# Tuning a helical minibinder against a Nocardia recombinase domain protein

The target is a resolvase/invertase-type recombinase catalytic domain-containing protein from Nocardia; the sequence used may cover just one domain.

Target sequence: MRQRPTAIGYLRRDVSGVSWEWHEVRIRGMARRFGYDLADTVAAGSGADRSLPRLLELVRGMDVDAVITPSLVHLGGELPDDLLRLCEINTFEPEATYAARTPVRWEGYR

The starting design is an 80-residue minibinder: NNESEEEEKEEQLEYLKSEYEYVDKVIEALRKMLKELKEKEPDGEDSEEIEALIKEVTKPLKEAKQMANELEEEIEELSQ

Structure prediction before any mutation:
Amino acid sequence: MRQRPTAIGYLRRDVSGVSWEWHEVRIRGMARRFGYDLADTVAAGSGADRSLPRLLELVRGMDVDAVITPSLVHLGGELPDDLLRLCEINTFEPEATYAARTPVRWEGYR
Amino acid sequence: NNESEEEEKEEQLEYLKSEYEYVDKVIEALRKMLKELKEKEPDGEDSEEIEALIKEVTKPLKEAKQMANELEEEIEELSQ
């Protein structure tokens, strides 16, 4: 029996530029191809400082399994450790999957 | 069970047709933008910016056209 994991799409419109609507299409396509249930897509404006903390709140509150984003540039240019502690990250420019860093083995520690 | 499989097929077709329509709108918007950029008469100061914008538009346009073709093929396969 298969279980559909949940994802949130995330992009910054200022990073996507003219491609931002196309990037929304790509997010939906990757979610479908990977078998995710896409709960929401956040298309943030400028000022990533507030967007990333809000993304973290959404990921934690919805207990999502993955974030889908065009590239790490949308997340500030580096792998955000605090996000990876909660879920995996999937990109498509380039296509990459970054596994969550605190997998199930930590569940009973705290 | 036949009812669950039919519902999944209908949901899949609905998704594909909706995405095809949306991708077609994206293609049209990008084509109009590209046409306007190519019709501009750049002076020397703006030519690098216009060339960069043309490249920025051309890439997603080609990708969107490819996705539209793939969506059309999937719709055809599921419909028959």
């Amino acid at each position: 029996m298969r279980q559909r994991p949940t994802a949130i799409g995330y992009l910054r419109r200022d990073v996507s530029g003219v491609s931002w609507e196309w990037h929304e299409v790509r997010i939906r396509g990757m979610a479908r191809r990977f078998g995710y249930d896409l709960a929401d897509t956040v298309a943030a404006g400028s000022g990533a400082d507030r967007s990333l903390p809000r993304l973290l709140e959404l990921v934690r509150g919805m207990d999502v399994d993955a974030v889908i984003t065009p590239s790490l540039v949308h997340l500030g240019g580096e792998l955000p450790d605090d996000l990876l502690r909660l879920c995996e990250i999937n990109t498509f420019e380039p296509e990459a999957t970054y596994a969550a860093r605190t997998p199930v083995r930590w569940e009973g520690y705290r | 069970n036949n009812e669950s499989e039919e519902e999944e097929k209908e949901e899949q077709l609905e998704y594909l047709k909706s995405e095809y329509e949306y991708v077609d709108k994206v293609i049209e918007a990008l084509r109009k933008m590209l046409k306007e950029l190519k019709e501009k008469e750049p002076d020397g100061e703006d030519s690098e910016e216009i060339e960069a914008l043309i490249k920025e538009v051309t890439k997603p346009l080609k990708e969107a056209k490819q996705m539209a073709n793939e969506l059309e093929e999937e719709i055809e396969e599921l419909s028959q």

The target's site is mostly helical. It offers nonpolar surface at Trp22, Val25 and the loop residue Val18, among the polar Ser19, the acidic Glu21 and Glu24, and the basic Arg26, Arg28 and Arg32. Glu93 lies on a nearby loop. Two binder helices face this surface.

All structures here are computed, and every verdict on binding is a prediction drawn from a modeled interface rather than a measurement. Each substitution is made on the best design so far and compared with it.

## Round 1: Met67Phe

Met67Phe is predicted to improve binding greatly. On the binder's second helix, Met67 packs against the target's Trp22 and Val25, and phenylalanine keeps the same partners. The gain probably comes from fit, with a broad, rigid ring covering this nonpolar patch better than a flexible chain. Phe67 is carried forward.

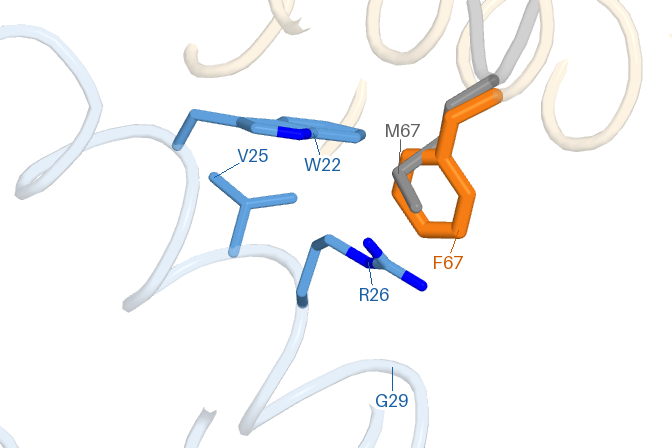
Met67Phe beside the target's Trp22 and Val25, with the old side chain gray, the new one orange and target residues blue. Each close-up shows one of several predicted models, with close polar atoms joined by dashes; the description keeps to bonds found in a majority of the models.

## Round 2: Leu30Tyr

Leu30Tyr is predicted to impair binding. Leu30, on the first helix, only grazes the target's Val18, whereas tyrosine packs against Val18 and Trp22 and hydrogen-bonds to the Val18 backbone. However, the binder's Val26 loses Trp22 and its Met33 loses Val18. The larger ring seems to win contacts at its neighbors' expense, so Leu30 stays.

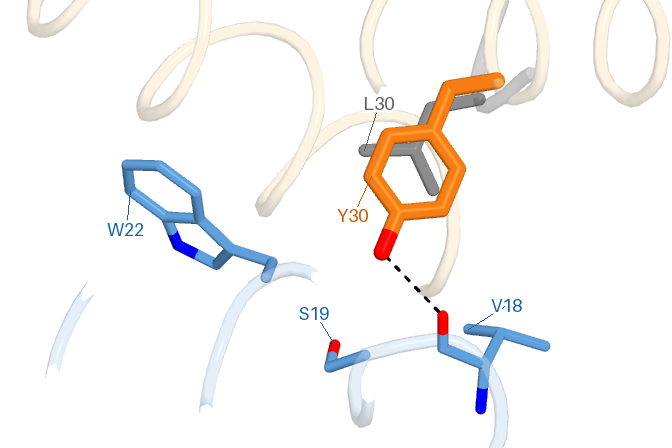
Leu30Tyr with the target's Val18, Ser19 and Trp22.

## Round 3: Tyr22Asp

The calculation rates Tyr22Asp as neutral. This first-helix position trades packing on the target's Val25 for a salt bridge to Arg28. Meanwhile, the binder's Glu19 switches its salt bridge from Arg28 to Arg32, Val23 gains contact with the target's Trp22, and Lys59 loses its bridge to the target's Glu93. Gains and losses apparently cancel, and Tyr22 is retained.

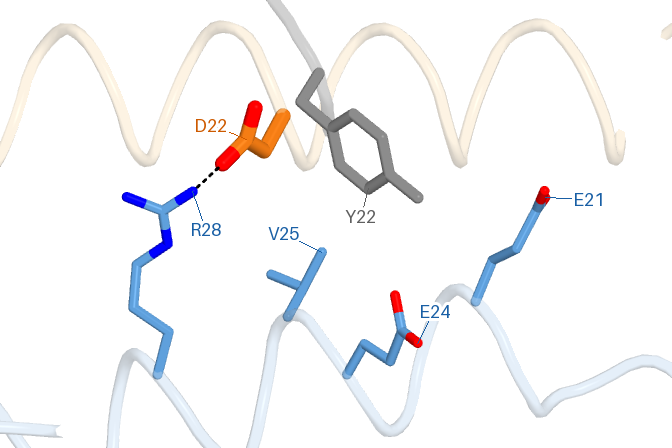
Tyr22Asp with the target's Glu21, Glu24, Val25 and Arg28.

## Round 4: Glu8Arg

Glu8Arg leaves predicted affinity about the same. Position 8 lies early in the first helix, where neither side chain makes steady contact with the target. The charge reversal likely has little to act on and is not adopted.

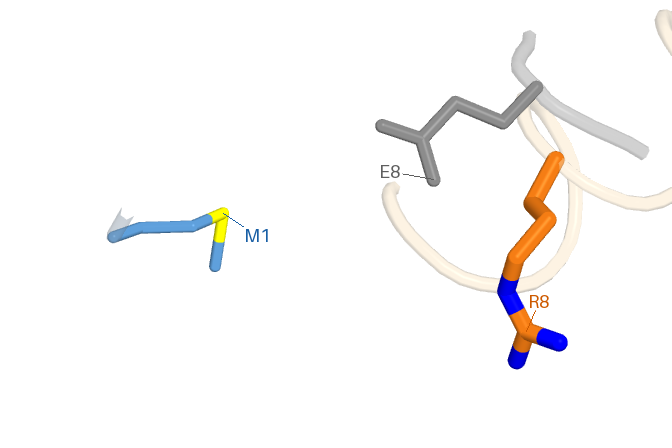
Glu8Arg shown with the target's Met1.

## Round 5: Glu63Phe

With Glu63Phe, predicted affinity decreases. Glu63, on the second helix, both packs against the target's Trp22 and hydrogen-bonds to it, although it sits near the like-charged Glu93. Phenylalanine removes that charge and keeps the packing, but cannot form the hydrogen bond. The bridge from the binder's Lys59 to Glu93 also goes. The polar contact appears to be worth more than relief from repulsion.

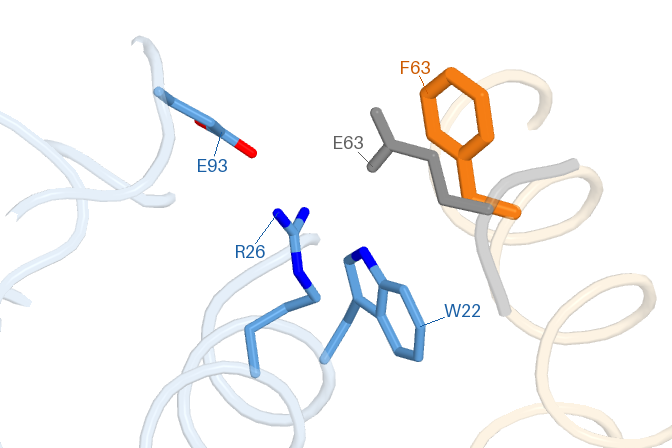
Glu63Phe with the target's Trp22, Arg26 and Glu93.

## Round 6: Glu63Lys

Glu63Lys is disfavored by the calculation. A positive charge might seem suited to the target's Glu93, but no salt bridge forms and Lys59 loses its own. Lysine still packs on the target's Trp22, yet cannot accept a hydrogen bond from its ring nitrogen, a plausible cause of the decline. A new contact between the binder's Glu19 and the target's Val25 does not compensate.

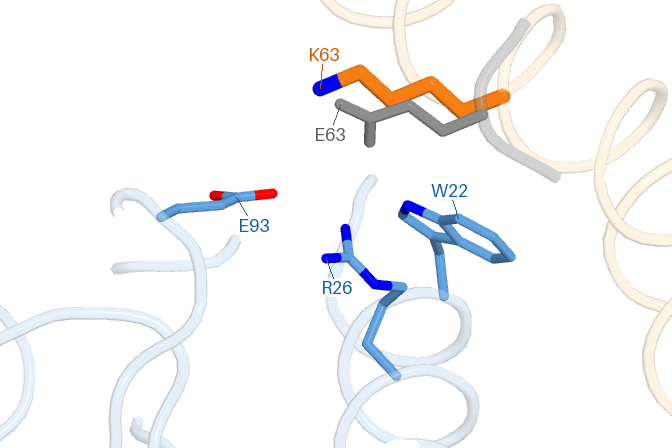
Glu63Lys with the target's Trp22, Arg26 and Glu93.

## Round 7: Glu63Trp

Glu63Trp is predicted to be strongly deleterious. The variant has no reliable modeled pose, so its contacts cannot be read. Like phenylalanine and lysine, tryptophan lacks glutamate's acceptor for the target's Trp22, and its bulk may add crowding. Glu63 remains.

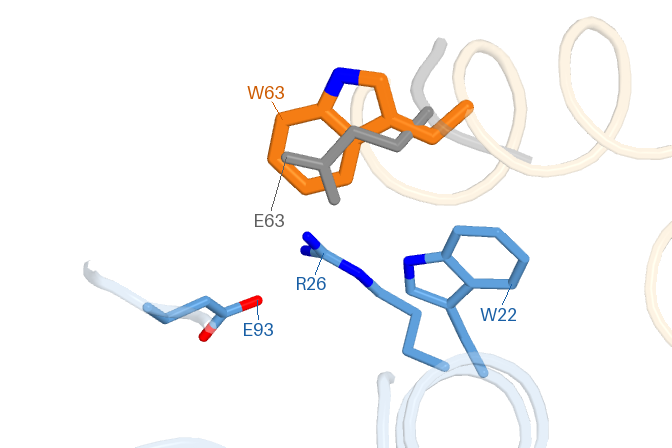
Glu63Trp with the target's Trp22, Arg26 and Glu93.

## Round 8: Phe67Leu

Predicted affinity falls sharply with Phe67Leu. Leucine still touches the target's Trp22 but no longer reaches Val25, and the Lys59 bridge to Glu93 is lost. Methionine and phenylalanine both span Trp22 and Val25, which suggests that this position needs reach as well as nonpolar character. Phe67 is kept.

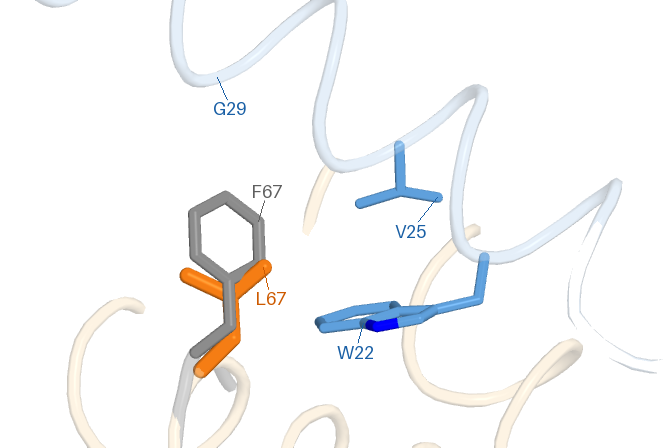
Phe67Leu with the target's Trp22, Val25 and Gly29.

## Round 9: Ala64Lys

Ala64Lys is predicted to be very harmful. Ala64, on the second helix, rests its methyl group against the target's Trp22. With lysine, the complex cannot be modeled confidently. A long, charged side chain probably finds no room where the helix approaches the tryptophan so closely.

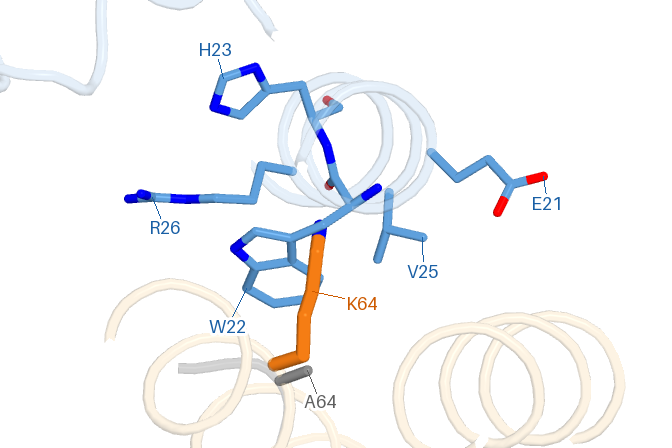
Ala64Lys laid onto the earlier design's pose, with the target's Glu21, Trp22, His23, Val25 and Arg26.

## Round 10: Ala64Tyr

The calculation strongly disfavors Ala64Tyr. An aromatic ring can be a good partner for the target's Trp22, but here no dependable pose emerges. Since charged and aromatic replacements both fare badly, size is the likeliest shared problem. Ala64 stays.

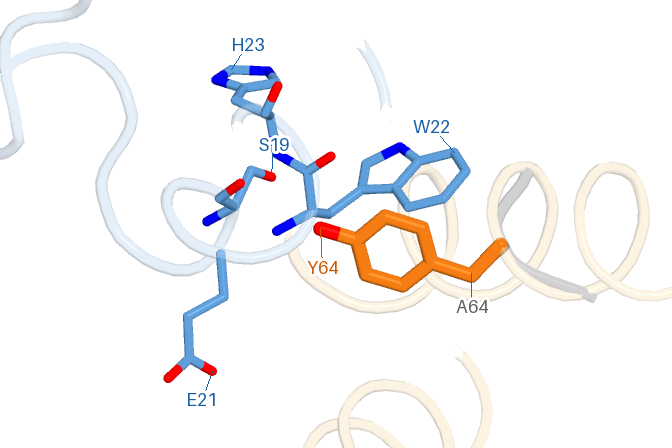
Ala64Tyr laid onto the earlier design's pose, with the target's Ser19, Glu21, Trp22 and His23.

## Round 11: Val23Ala

Val23Ala is predicted to impair binding severely. Val23, on the first helix, packs against the target's Val25, while alanine makes no lasting contact. The binder's Glu19 and Tyr22 gain packing on Arg28 without repairing the loss. Trimming the valine presumably leaves a gap in the nonpolar contact, so it is retained.

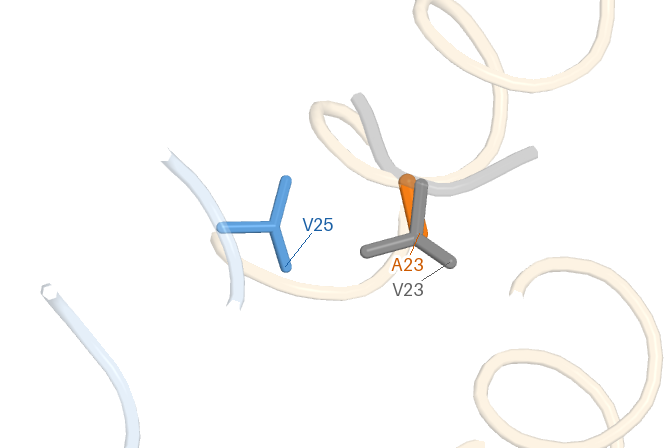
Val23Ala with the target's Val25.

## Round 12: Gln12Phe

Gln12Phe is predicted to be harmless but brings no gain. On the first helix, Gln12 only brushes the target's Arg32, whereas phenylalanine packs against it. The binder's Glu19 gains packing on Arg28, but its Glu74 loses a salt bridge to Arg32. This looks like an even exchange, and Gln12 stays.

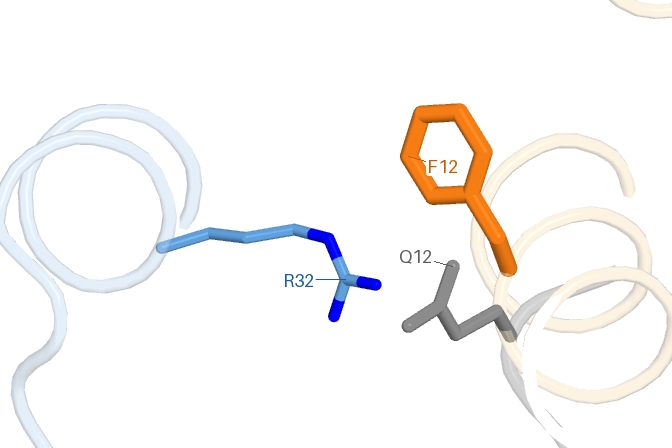
Gln12Phe with the target's Arg32.

## Round 13: Glu19Ala

Glu19Ala causes a large drop in predicted affinity. Glu19, on the first helix, forms a salt bridge with the target's Arg28; alanine has no steady contact at all. The binder's Glu74 also loses its bridge to Arg32. Charge pairing with these arginines appears important, although alanine removes both charge and length.

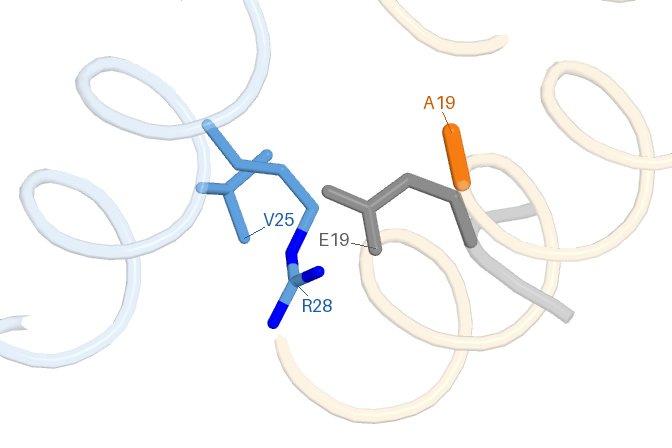
Glu19Ala with the target's Val25 and Arg28.

## Round 14: Glu19Ile

Glu19Ile is likewise predicted to be highly deleterious. Isoleucine offers more bulk than alanine, but only skims the target's Arg28 and Arg32. The binder's Tyr22 gains packing on Glu24 and Arg28, while Lys59 loses its bridge to Glu93. Nonpolar bulk seems a poor replacement for the carboxylate.

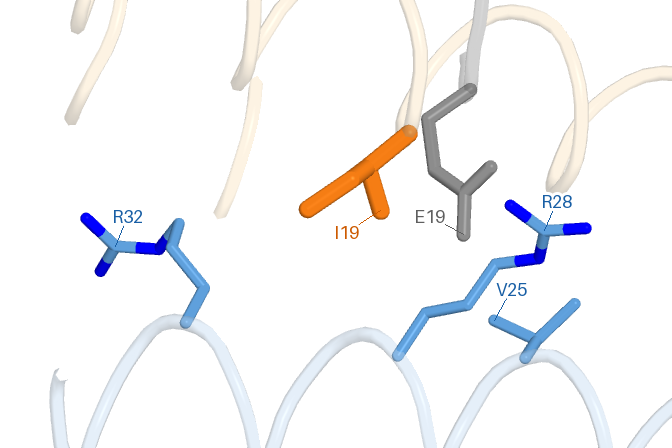
Glu19Ile with the target's Val25, Arg28 and Arg32.

## Round 15: Glu8Lys

Glu8Lys is predicted to be neutral. Like glutamate and arginine, lysine makes no sustained target contact here, supporting the view that position 8 lies outside the working interface. Glu8 is left in place.

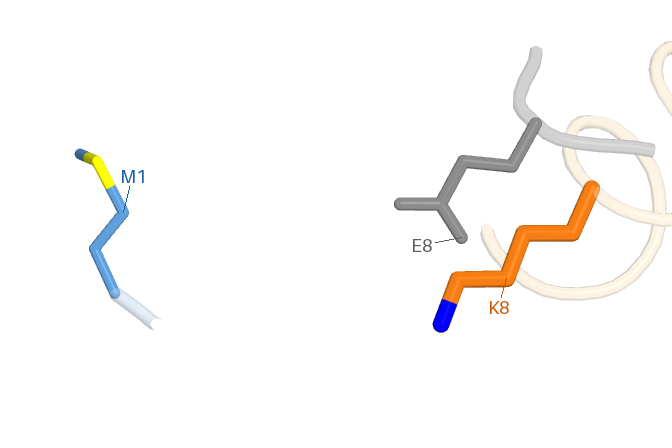
Glu8Lys shown with the target's Met1.

## Round 16: Glu19Gln

Glu19Gln is heavily disfavored by the calculation. Glutamine has nearly the shape of glutamate and can still hydrogen-bond, but it cannot form a salt bridge with the target's Arg28. No trustworthy pose is found. This conservative substitution is the clearest hint that the negative charge itself matters.

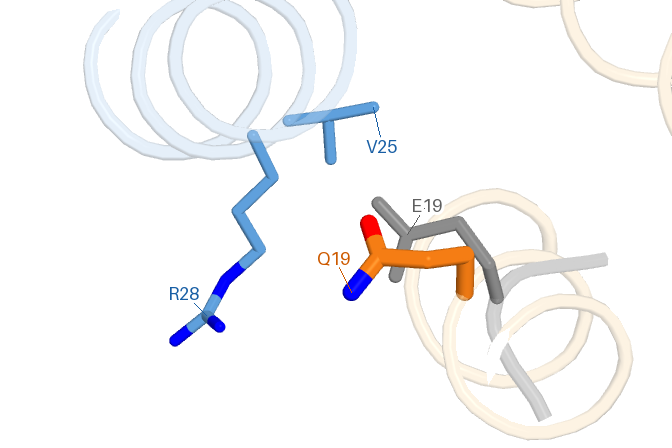
Glu19Gln with the target's Val25 and Arg28.

## Round 17: Tyr15Met

With Tyr15Met, predicted affinity hardly changes. Both side chains pack on the target's Arg32 from the first helix, so a ring seems unnecessary. The binder's Glu19 now packs on Arg28 and Arg32 and moves its salt bridge to Arg32, while Lys59 loses Glu93. As in round 3, these shifts come at no evident net cost. Tyr15 is kept.

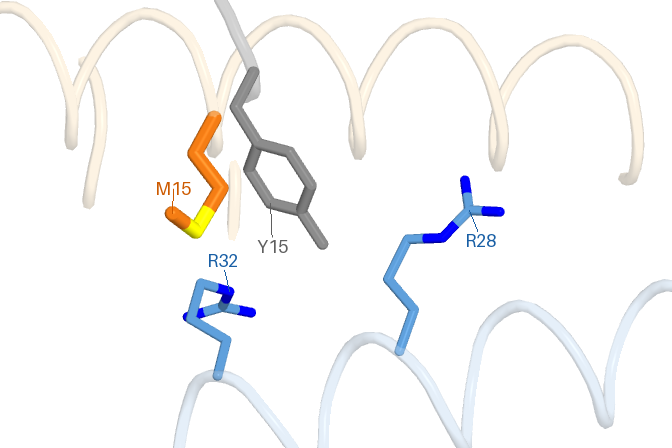
Tyr15Met with the target's Arg28 and Arg32.

## Round 18: Glu19Pro

Glu19Pro is predicted to do great harm to binding, and the model cannot place the binder with confidence. Proline removes the charge that pairs with the target's Arg28, as every replacement here has done. Lacking a backbone amide hydrogen, it may also distort the first helix. Glu19 remains.

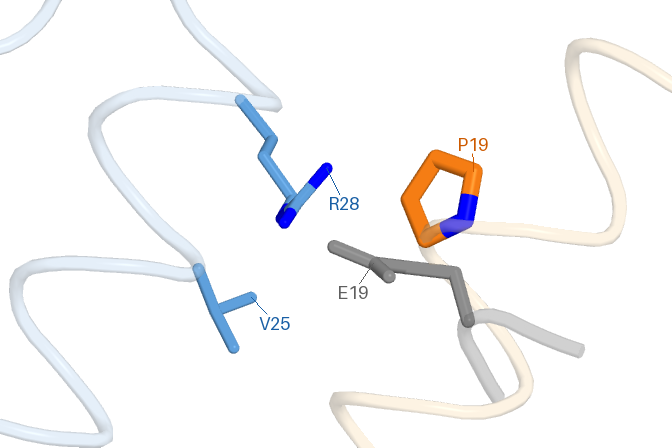
Glu19Pro with the target's Val25 and Arg28.

## Round 19: Pro60Asn

Pro60Asn is predicted to be beneficial. Pro60, in the second helix, packs on the target's Ser19 and Trp22. Asparagine keeps the Trp22 contact and hydrogen-bonds to Ser19. The binder's Glu56 also gains a hydrogen bond to Ser19 and Leu53 packs on Val18, although Lys59 comes near the like-charged Arg26. The new bonds may explain the gain, perhaps helped by a more regular helix without proline. Asn60 is carried forward.

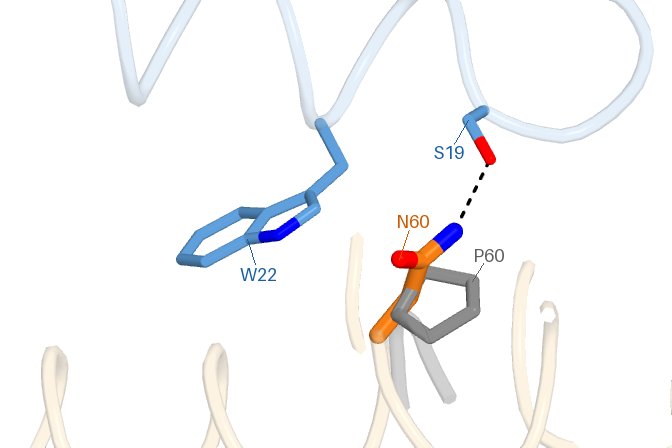
Pro60Asn with the target's Ser19 and Trp22.

## The resulting design

The best design overall is Pro60Asn/Met67Phe. Its modeled interface is confident, and it is predicted to bind far better than the starting design.

Final sequence: NNESEEEEKEEQLEYLKSEYEYVDKVIEALRKMLKELKEKEPDGEDSEEIEALIKEVTKNLKEAKQFANELEEEIEELSQ

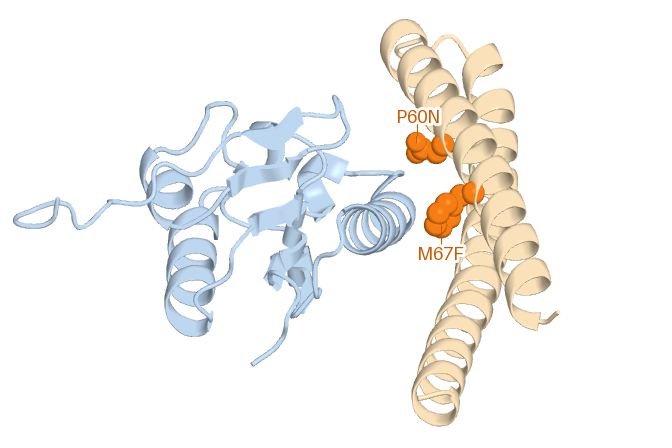
The whole final complex, with the target pale blue, the binder pale orange and the side chains that differ from the start as orange spheres.

## What this target wants from a binder

The predictions favor close, well-sized packing around the target's Trp22 and Val25. On the binder, that means phenylalanine at 67 to span both, valine at 23 to reach Val25, and a small alanine at 64 against Trp22. The binder's Met33, Leu53 and Val57 extend the nonpolar contact to Val18, though they were not varied.

Around this core, the calculation favors specific polar partners. Binder position 19 needs a negative charge facing the target's Arg28 and Arg32. Position 63 does best with glutamate, which hydrogen-bonds to Trp22 and, in the final model, forms a salt bridge with Arg26. Asparagine at 60 suits Ser19. Binder positions 8, 12, 15 and 22 tolerate the substitutions tried, without predicted benefit.

The predictions argue against enlarging Ala64, shrinking Val23 or Phe67, removing either the Glu19 or the Glu63 carboxylate, and placing a bulky ring at position 30, where new contacts displace existing ones.